# A helical minibinder on ribosomal protein bS16

The binder covered a mostly helical surface of bS16, a small ribosomal subunit protein from Parafilimonas. Leu82, Leu86, Met100 and Phe103 formed a hydrophobic patch there, bordered by charged residues such as Arg53 and Glu96.

The target sequence, which may represent a single domain: MAVKIRLQRHGSKKRPFYFIVIADARAPRDGKFIQKIGTYNPLTVPATIQLDRQKALEWLHKGAEPTDTVRRILSFKGVLYLKHLLRGVKLGLFDEAAAMQKFQKWHEEHEVHVKRRSDEHKRARIAARPQPAARKAQAPDSTEA

The starting binder, 76 residues long: GEDEDEEVDRELEEMRRQAERAVQEAEENGGDDPEKVEDAYQFNFFLKMLLKIRKKKKKKKKKKKKKKKKKKKKHS

Co-folded model of the target and the binder:
Amino acid sequence: MAVKIRLQRHGSKKRPFYFIVIADARAPRDGKFIQKIGTYNPLTVPATIQLDRQKALEWLHKGAEPTDTVRRILSFKGVLYLKHLLRGVKLGLFDEAAAMQKFQKWHEEHEVHVKRRSDEHKRARIAARPQPAARKAQAPDSTEA
Amino acid sequence: GEDEDEEVDRELEEMRRQAERAVQEAEENGGDDPEKVEDAYQFNFFLKMLLKIRKKKKKKKKKKKKKKKKKKKKHS
């Protein structure tokens, strides 16, 4: 396969940051690319993804091969599901209105899932914070949560 | 049939209008949230692709109906 969708590492050693790029399979990972289609920051929860989803789908239809990590990103942003729905319509499995309804339902459920993960992370941080009595030997600036 | 096709067309047109309104609202309110704007653009793009597929299907159905009419005339 001549074209890949892959992550290109940027940022510093302790703070990785990635471009999501279309690149020739033979090109060095962090070298020349054909097109940047987004960014990925794995350090946030949930991970921060900026993606041109229309361009990603266009490249997939052209036969670009995503790496495993990019495939997970494409799944999370709904690009792979959108591709699946288009195929289903072309094969006659459901009509165009049904396909749109399925995508809307996926998006609604996805937003709930993202919010639940975010709320779980916030609760875990609150539960893990030190108690004021246990921290009296530490700087007082950490007594507020 | 044709009645089912008309119903799907009406549903898709209503969805198109809703998607256009959602883009306008996102652009007006979502200047602070590019992700909302991008979500609205994705819905519109998907709908545009679905409409193209549907238009192609209707052309194929018309070609098949013409072929059936020609075969019936040939055998009559």

All structures and binding outcomes here came from a model, and none was measured. A script chose the edits, and each mutant was built from and compared with the best design so far. Edits always refer to the binder.

## The central patch and its borders

Grafting p.Leu12Arg and p.Phe43Leu onto the starting design greatly loosened its predicted grip. The binder's Leu12 had rested against target Glu96 and Ala97, and its Phe43 against Met100, Phe103, Gln104 and His107. The mutant could not be placed reliably. Either the new charge or the lost ring might have been responsible, and both edits were dropped.

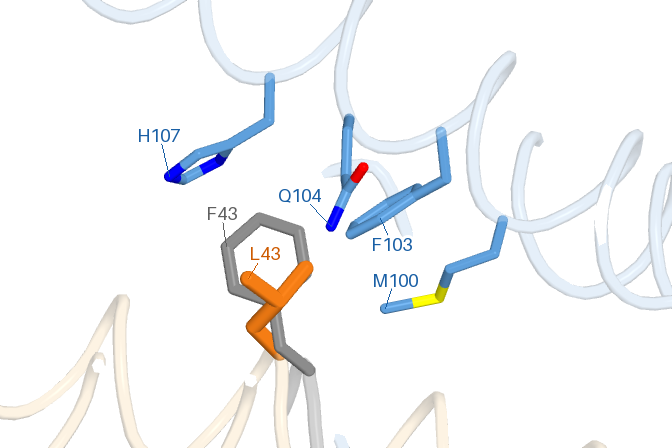
The p.Phe43Leu edit, with the old side chain in gray, the new one in orange, and target Met100, Phe103, Gln104 and His107 in blue. Each close-up shows one of several predicted models, with close polar atoms joined by dashes; a bond that most other predictions lack is treated as absent in the text.

With p.Leu50Met introduced, predicted affinity fell. Leucine had packed against target Glu96, Ala99 and Met100, whereas methionine traded Ala99 for Leu86. The binder's Met15, Phe43 and Phe46 also lost contacts, suggesting that the longer, more flexible side chain disturbed the surrounding fit. Leucine stayed.

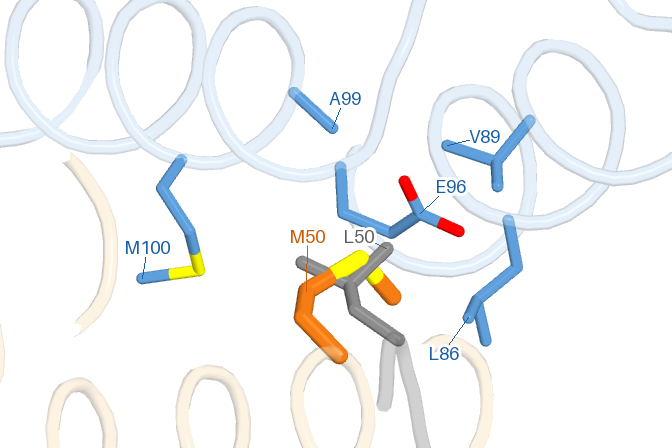
The p.Leu50Met edit beside target Leu86, Glu96, Ala99 and Met100.

For the mutant combining p.Phe45Val and p.Phe46Asn, the computed verdict was severely detrimental. The binder's Phe45 had touched target Gln54, while Phe46 had sat among Leu82, Leu85, Leu86, Ala99, Met100 and Phe103. No dependable arrangement emerged for the mutant, which was discarded. Burying a polar amide among those residues was probably costly, although the valine may have contributed.

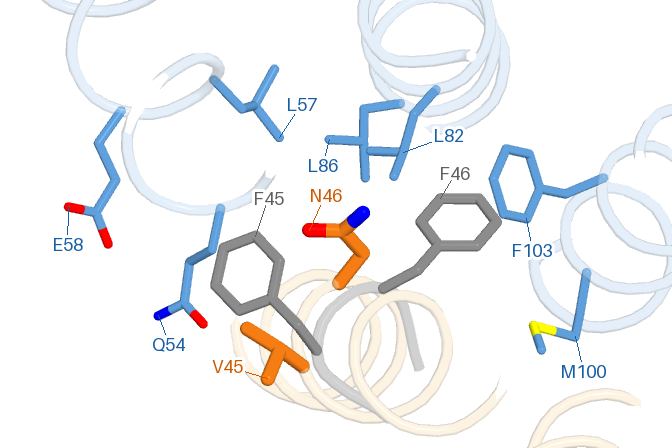
The p.Phe45Val and p.Phe46Asn edits, overlaid on the earlier pose, near target Gln54, Leu82, Leu86 and Phe103.

Per the model, p.Val8Trp with p.Phe45Val probably impaired recognition severely. The binder's Val8 had lain against target Asp95 and its Phe45 against Gln54, but the mutant's position was uncertain. Tryptophan may have been too bulky, or valine too small to replace the ring. Neither edit was kept.

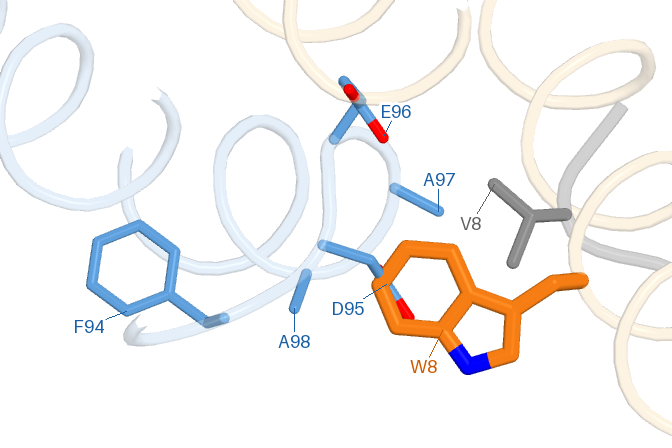
The p.Val8Trp edit, overlaid on the earlier pose, beside target Asp95, Glu96 and Ala97.

Grafting p.Phe46Tyr and p.Leu50Val onto the starting design sharply weakened its modelled grip. Both original residues had packed against target Ala99 and Met100, and the mutant gave no trustworthy complex. A hydroxyl in nonpolar surroundings and a shorter side chain at position 50 were both plausible liabilities. The pair was rejected.

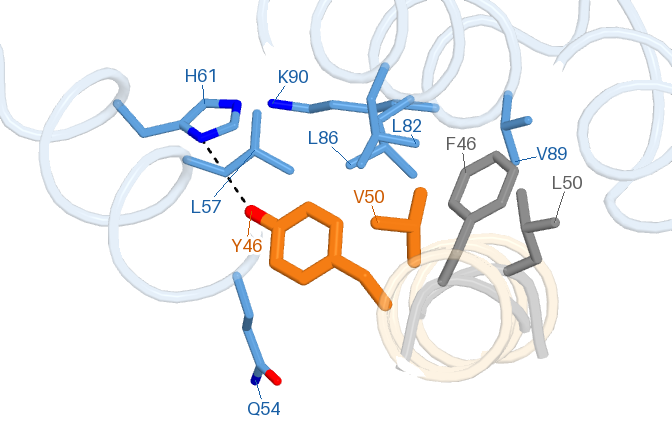
The p.Phe46Tyr and p.Leu50Val edits with target Leu57, Leu82, Leu86 and Val89.

With p.Val8Ser introduced, computed affinity dropped. Serine only grazed target Asp95, where valine had packed, and a new contact between binder Ile53 and target Val89 did not compensate. Even this peripheral position seemed to benefit from modest nonpolar bulk, so valine remained.

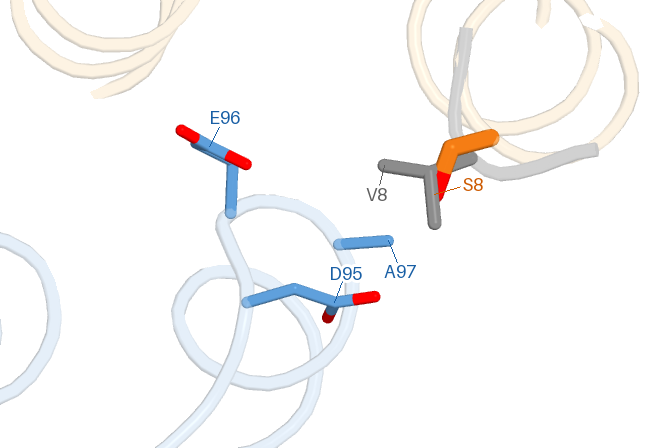
The p.Val8Ser edit beside target Asp95, Glu96 and Ala97.

## The flanks near Gln104 and Leu51

For p.Glu11Tyr together with p.Pro34Tyr, the predicted verdict was beneficial. The binder's Glu11 had packed only against target Ala97, whereas Tyr11 also reached Met100 and Gln101 and hydrogen-bonded to Gln104. Pro34 had lacked any lasting contact, but Tyr34 lay against target Gln50 and Leu51 and hydrogen-bonded to the Leu51 backbone.

Tyrosine offers both a broad ring and a polar tip, which plausibly suited these partly polar flanks. The two contributions could not be separated, and both edits entered the best design so far.

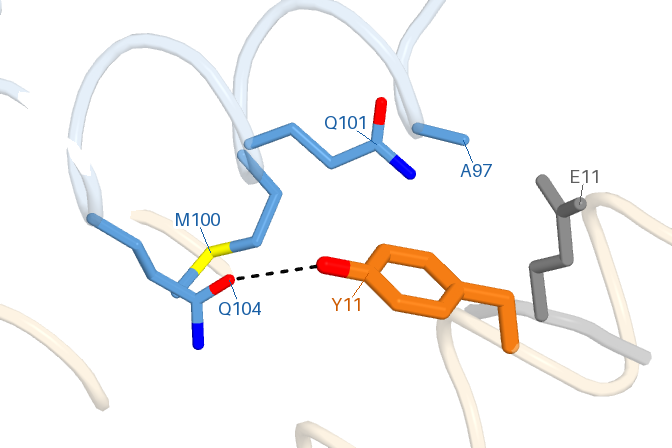
The p.Glu11Tyr edit with target Ala97, Met100, Gln101 and Gln104.

Per the model, p.Leu12Phe with p.Leu47Gly probably impaired recognition. Phenylalanine met target Glu96 just as leucine had, while Gly47 all but lost the contact with Met100. Glycine also tends to destabilize helices, making it a reasonable suspect, though it was not tested alone. Both leucines were retained.

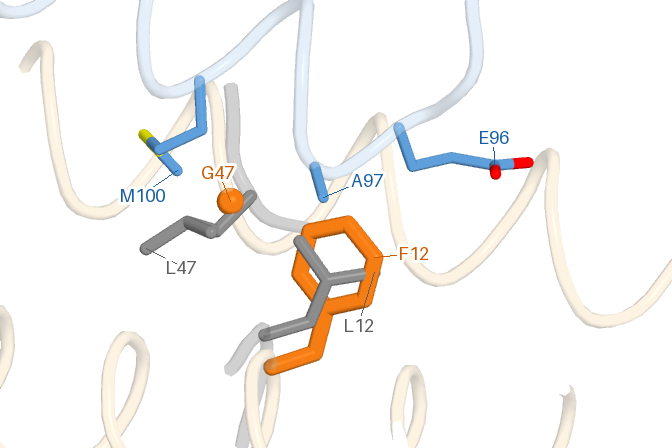
The p.Leu12Phe and p.Leu47Gly edits near target Glu96, Ala97 and Met100.

## Along the binder's second helix

Grafting p.Gln42Phe onto the best design so far improved its predicted grip. Glutamine had hydrogen-bonded to target Arg53 and the Lys77 backbone. Phenylalanine gave up those bonds, kept the packing against Arg53, Leu82 and Phe103, and added Gln54. The binder's Glu38 meanwhile gained a salt bridge to Arg53 and packing against Leu51, although its Phe43 lost some contacts.

The ring apparently filled this site better, while a neighbor supplied Arg53 with a polar partner. The edit was carried forward.

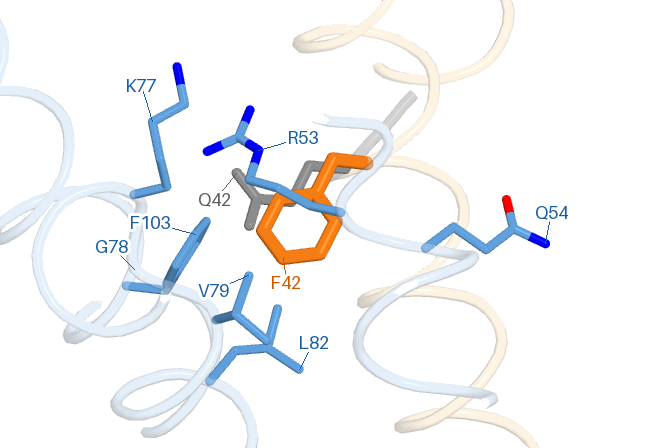
The p.Gln42Phe edit among target Arg53, Gln54, Lys77, Leu82 and Phe103.

With p.Glu4Arg and p.Phe46Ile introduced, predicted affinity rose. The binder's Glu4 had made no steady contact, whereas Arg4 formed a salt bridge with target Asp95. Ile46 kept Leu82 and Phe103 but reached less of the patch than phenylalanine had. Binder Val8 regained its contact with Asp95, and Phe43 with Met100.

Charge complementarity may have driven the gain, or the smaller hydrophobic residue may have let the helices settle. Both edits were kept, showing that position 46 did not require a ring.

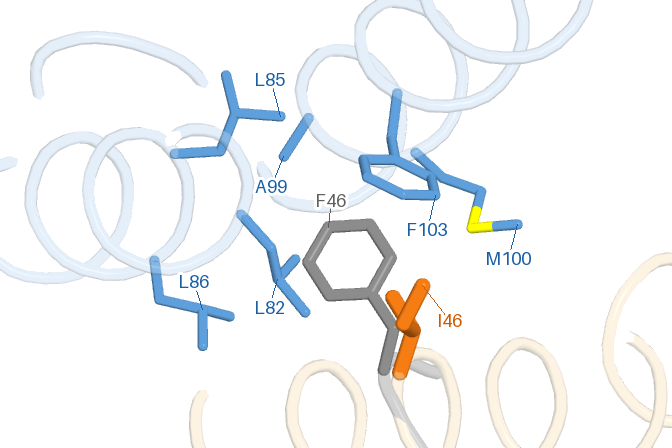
The p.Phe46Ile edit among target Leu82, Leu85, Leu86, Met100 and Phe103.

For p.Ile53Leu, the computed verdict was inconsequential. Isoleucine had packed against target Lys90, while leucine met Leu86 and Val89, and the binder's Lys57 lost its hydrogen bond to the Val89 backbone. The changes seemed to balance, and isoleucine stayed.

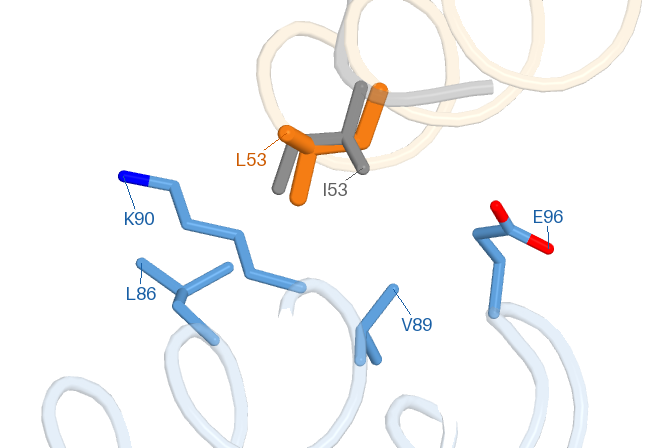
The p.Ile53Leu edit near target Leu86, Val89 and Lys90.

Per the model, p.Phe42Val with p.Ile53Ser probably did great harm to recognition. Valine still touched target Arg53 and Phe103 but no longer reached Gln54 or Leu82. Serine exchanged packing on Lys90 for a hydrogen bond to Glu96, and the binder's Tyr34 lost part of its hold. The new polar contacts apparently could not repay the lost packing, and the mutant was set aside.

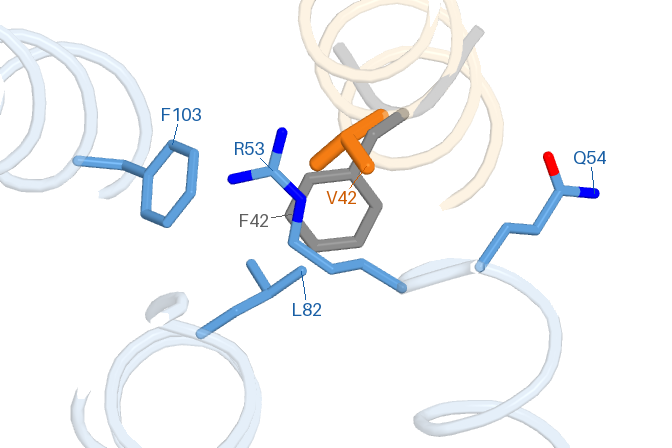
The p.Phe42Val edit with target Arg53, Gln54, Leu82 and Phe103.

Grafting p.Phe42Tyr and p.Leu50Pro onto the best design so far drastically loosened its expected grip. The binder's Phe42 had sat between target Arg53 and Phe103, and Leu50 against Leu86, Glu96 and Met100. The mutant had no credible placement and was dropped. Proline cannot donate the backbone hydrogen bond a helix needs, so it was the likelier cause, leaving the effect of tyrosine unknown.

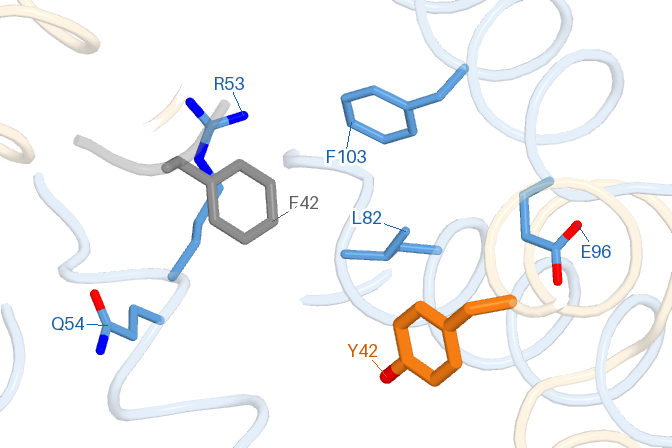
The p.Phe42Tyr edit, overlaid on the earlier pose, near target Arg53, Gln54, Leu82 and Phe103.

## The polar rim around Arg53 and Glu96

With p.Leu12Lys and p.Glu38Asp introduced, modelled affinity fell steeply. The binder's Leu12 had touched target Glu96. Its Glu38 had packed on Leu51 and engaged Arg53 through both a salt bridge and a backbone hydrogen bond. The mutant's binding mode was unresolved. Aspartate may have been too short for those interactions, or lysine a poor substitute for leucine, and neither was adopted.

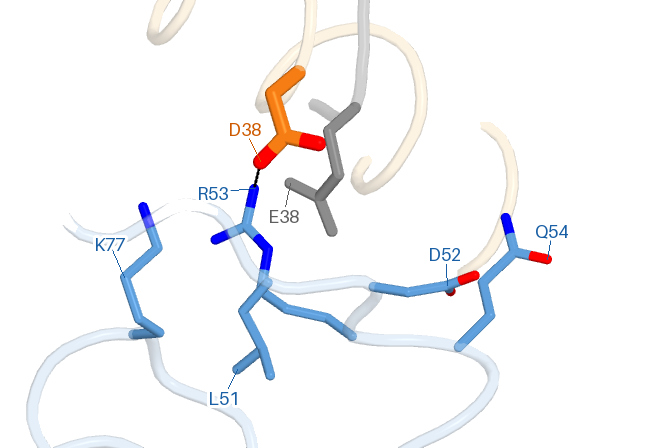
The p.Glu38Asp edit beside target Leu51, Asp52 and Arg53.

For p.Asp39Asn with p.Lys57Arg, the predicted verdict was neutral. Asparagine replaced the salt bridge to target Arg53 with a hydrogen bond and lost the bond to His107, but it also removed a negative charge near Glu111. Arginine preserved lysine's salt bridge to target Glu96 and its hydrogen bond to the Val89 backbone. With no clear gain, the best design so far stood.

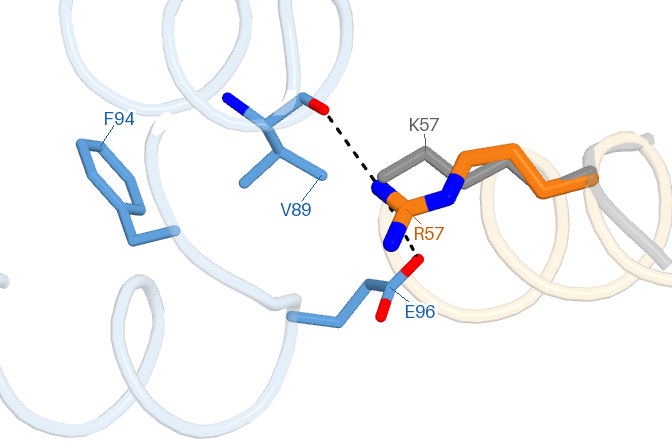
The p.Lys57Arg edit near target Val89, Phe94 and Glu96.

Per the model, p.Asp39Asn alone probably left recognition intact. Asparagine again hydrogen-bonded to target Arg53, and relief of the repulsion from Glu111 may have offset the lost attractions. This also implied that arginine at binder position 57 had made little difference. Aspartate was retained.

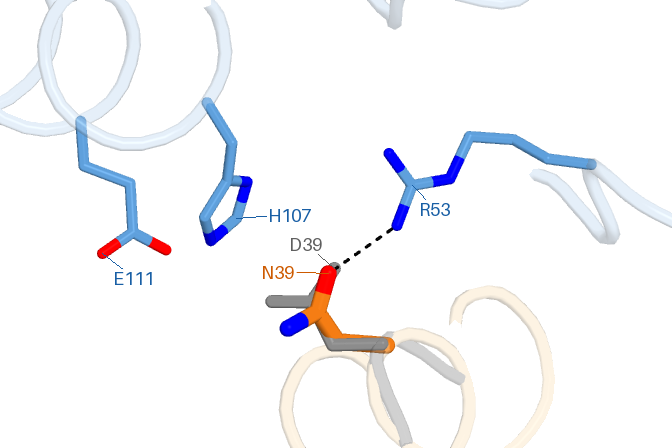
The p.Asp39Asn edit with target Arg53, His107 and Glu111.

Grafting p.Met15Leu and p.Tyr34Gly onto the best design so far greatly weakened its predicted grip. Both methionine and leucine only brushed target Met100 and Gln104. Glycine, however, lost the tyrosine's packing on Gln50 and Leu51 and its backbone hydrogen bond, by then made to Asp52. Binder Val8, Tyr11 and Glu38 also shed contacts. This pointed toward Tyr34 as an anchor without isolating it, and both edits were rejected.

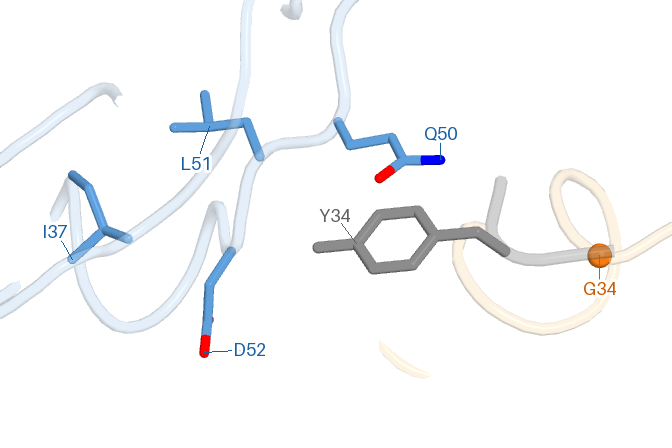
The p.Tyr34Gly edit near target Ile37, Gln50, Leu51 and Asp52.

## The interface as a whole

The best design overall carried p.Glu4Arg, p.Glu11Tyr, p.Pro34Tyr, p.Gln42Phe and p.Phe46Ile. It was predicted to bind far better than the starting design, with a confidently modelled interface.

Its sequence: GEDRDEEVDRYLEEMRRQAERAVQEAEENGGDDYEKVEDAYFFNFILKMLLKIRKKKKKKKKKKKKKKKKKKKKHS

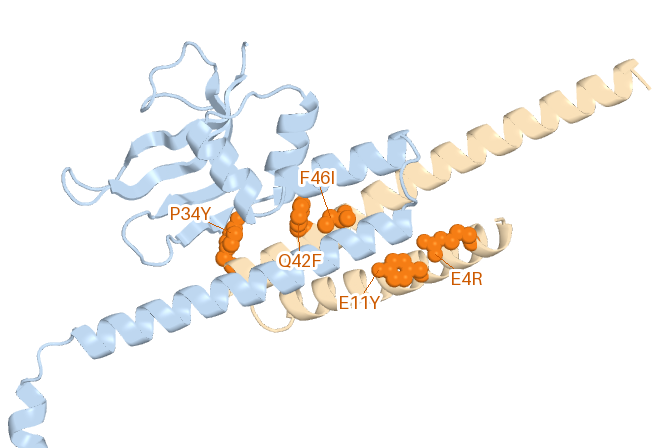
The final complex, with the target in pale blue, the binder in pale orange, and side chains that differ from the start as orange spheres.

The predictions favored a nonpolar face on the binder's second helix, with Phe42, Phe43, Ile46, Leu47, Met49 and Leu50 covering target Leu82, Leu86, Met100 and Phe103. Single edits supported phenylalanine over glutamine at position 42, leucine over methionine at 50, and valine over serine at 8. Position 53 accepted either isoleucine or leucine.

Around that core, the favored design had tyrosines at binder positions 11 and 34, combining packing with hydrogen bonds. It also matched the target's charges, with Arg4 facing Asp95, Glu38 facing Arg53, and Arg54 and Lys57 facing Glu96. The charge at binder position 39 appeared dispensable.

The predictions argued against polar groups at position 46, proline or glycine in the contact helix, a positive charge at 12, and small residues at 34, 42 or 45. Those warnings came from paired edits, so they were less certain for any one position.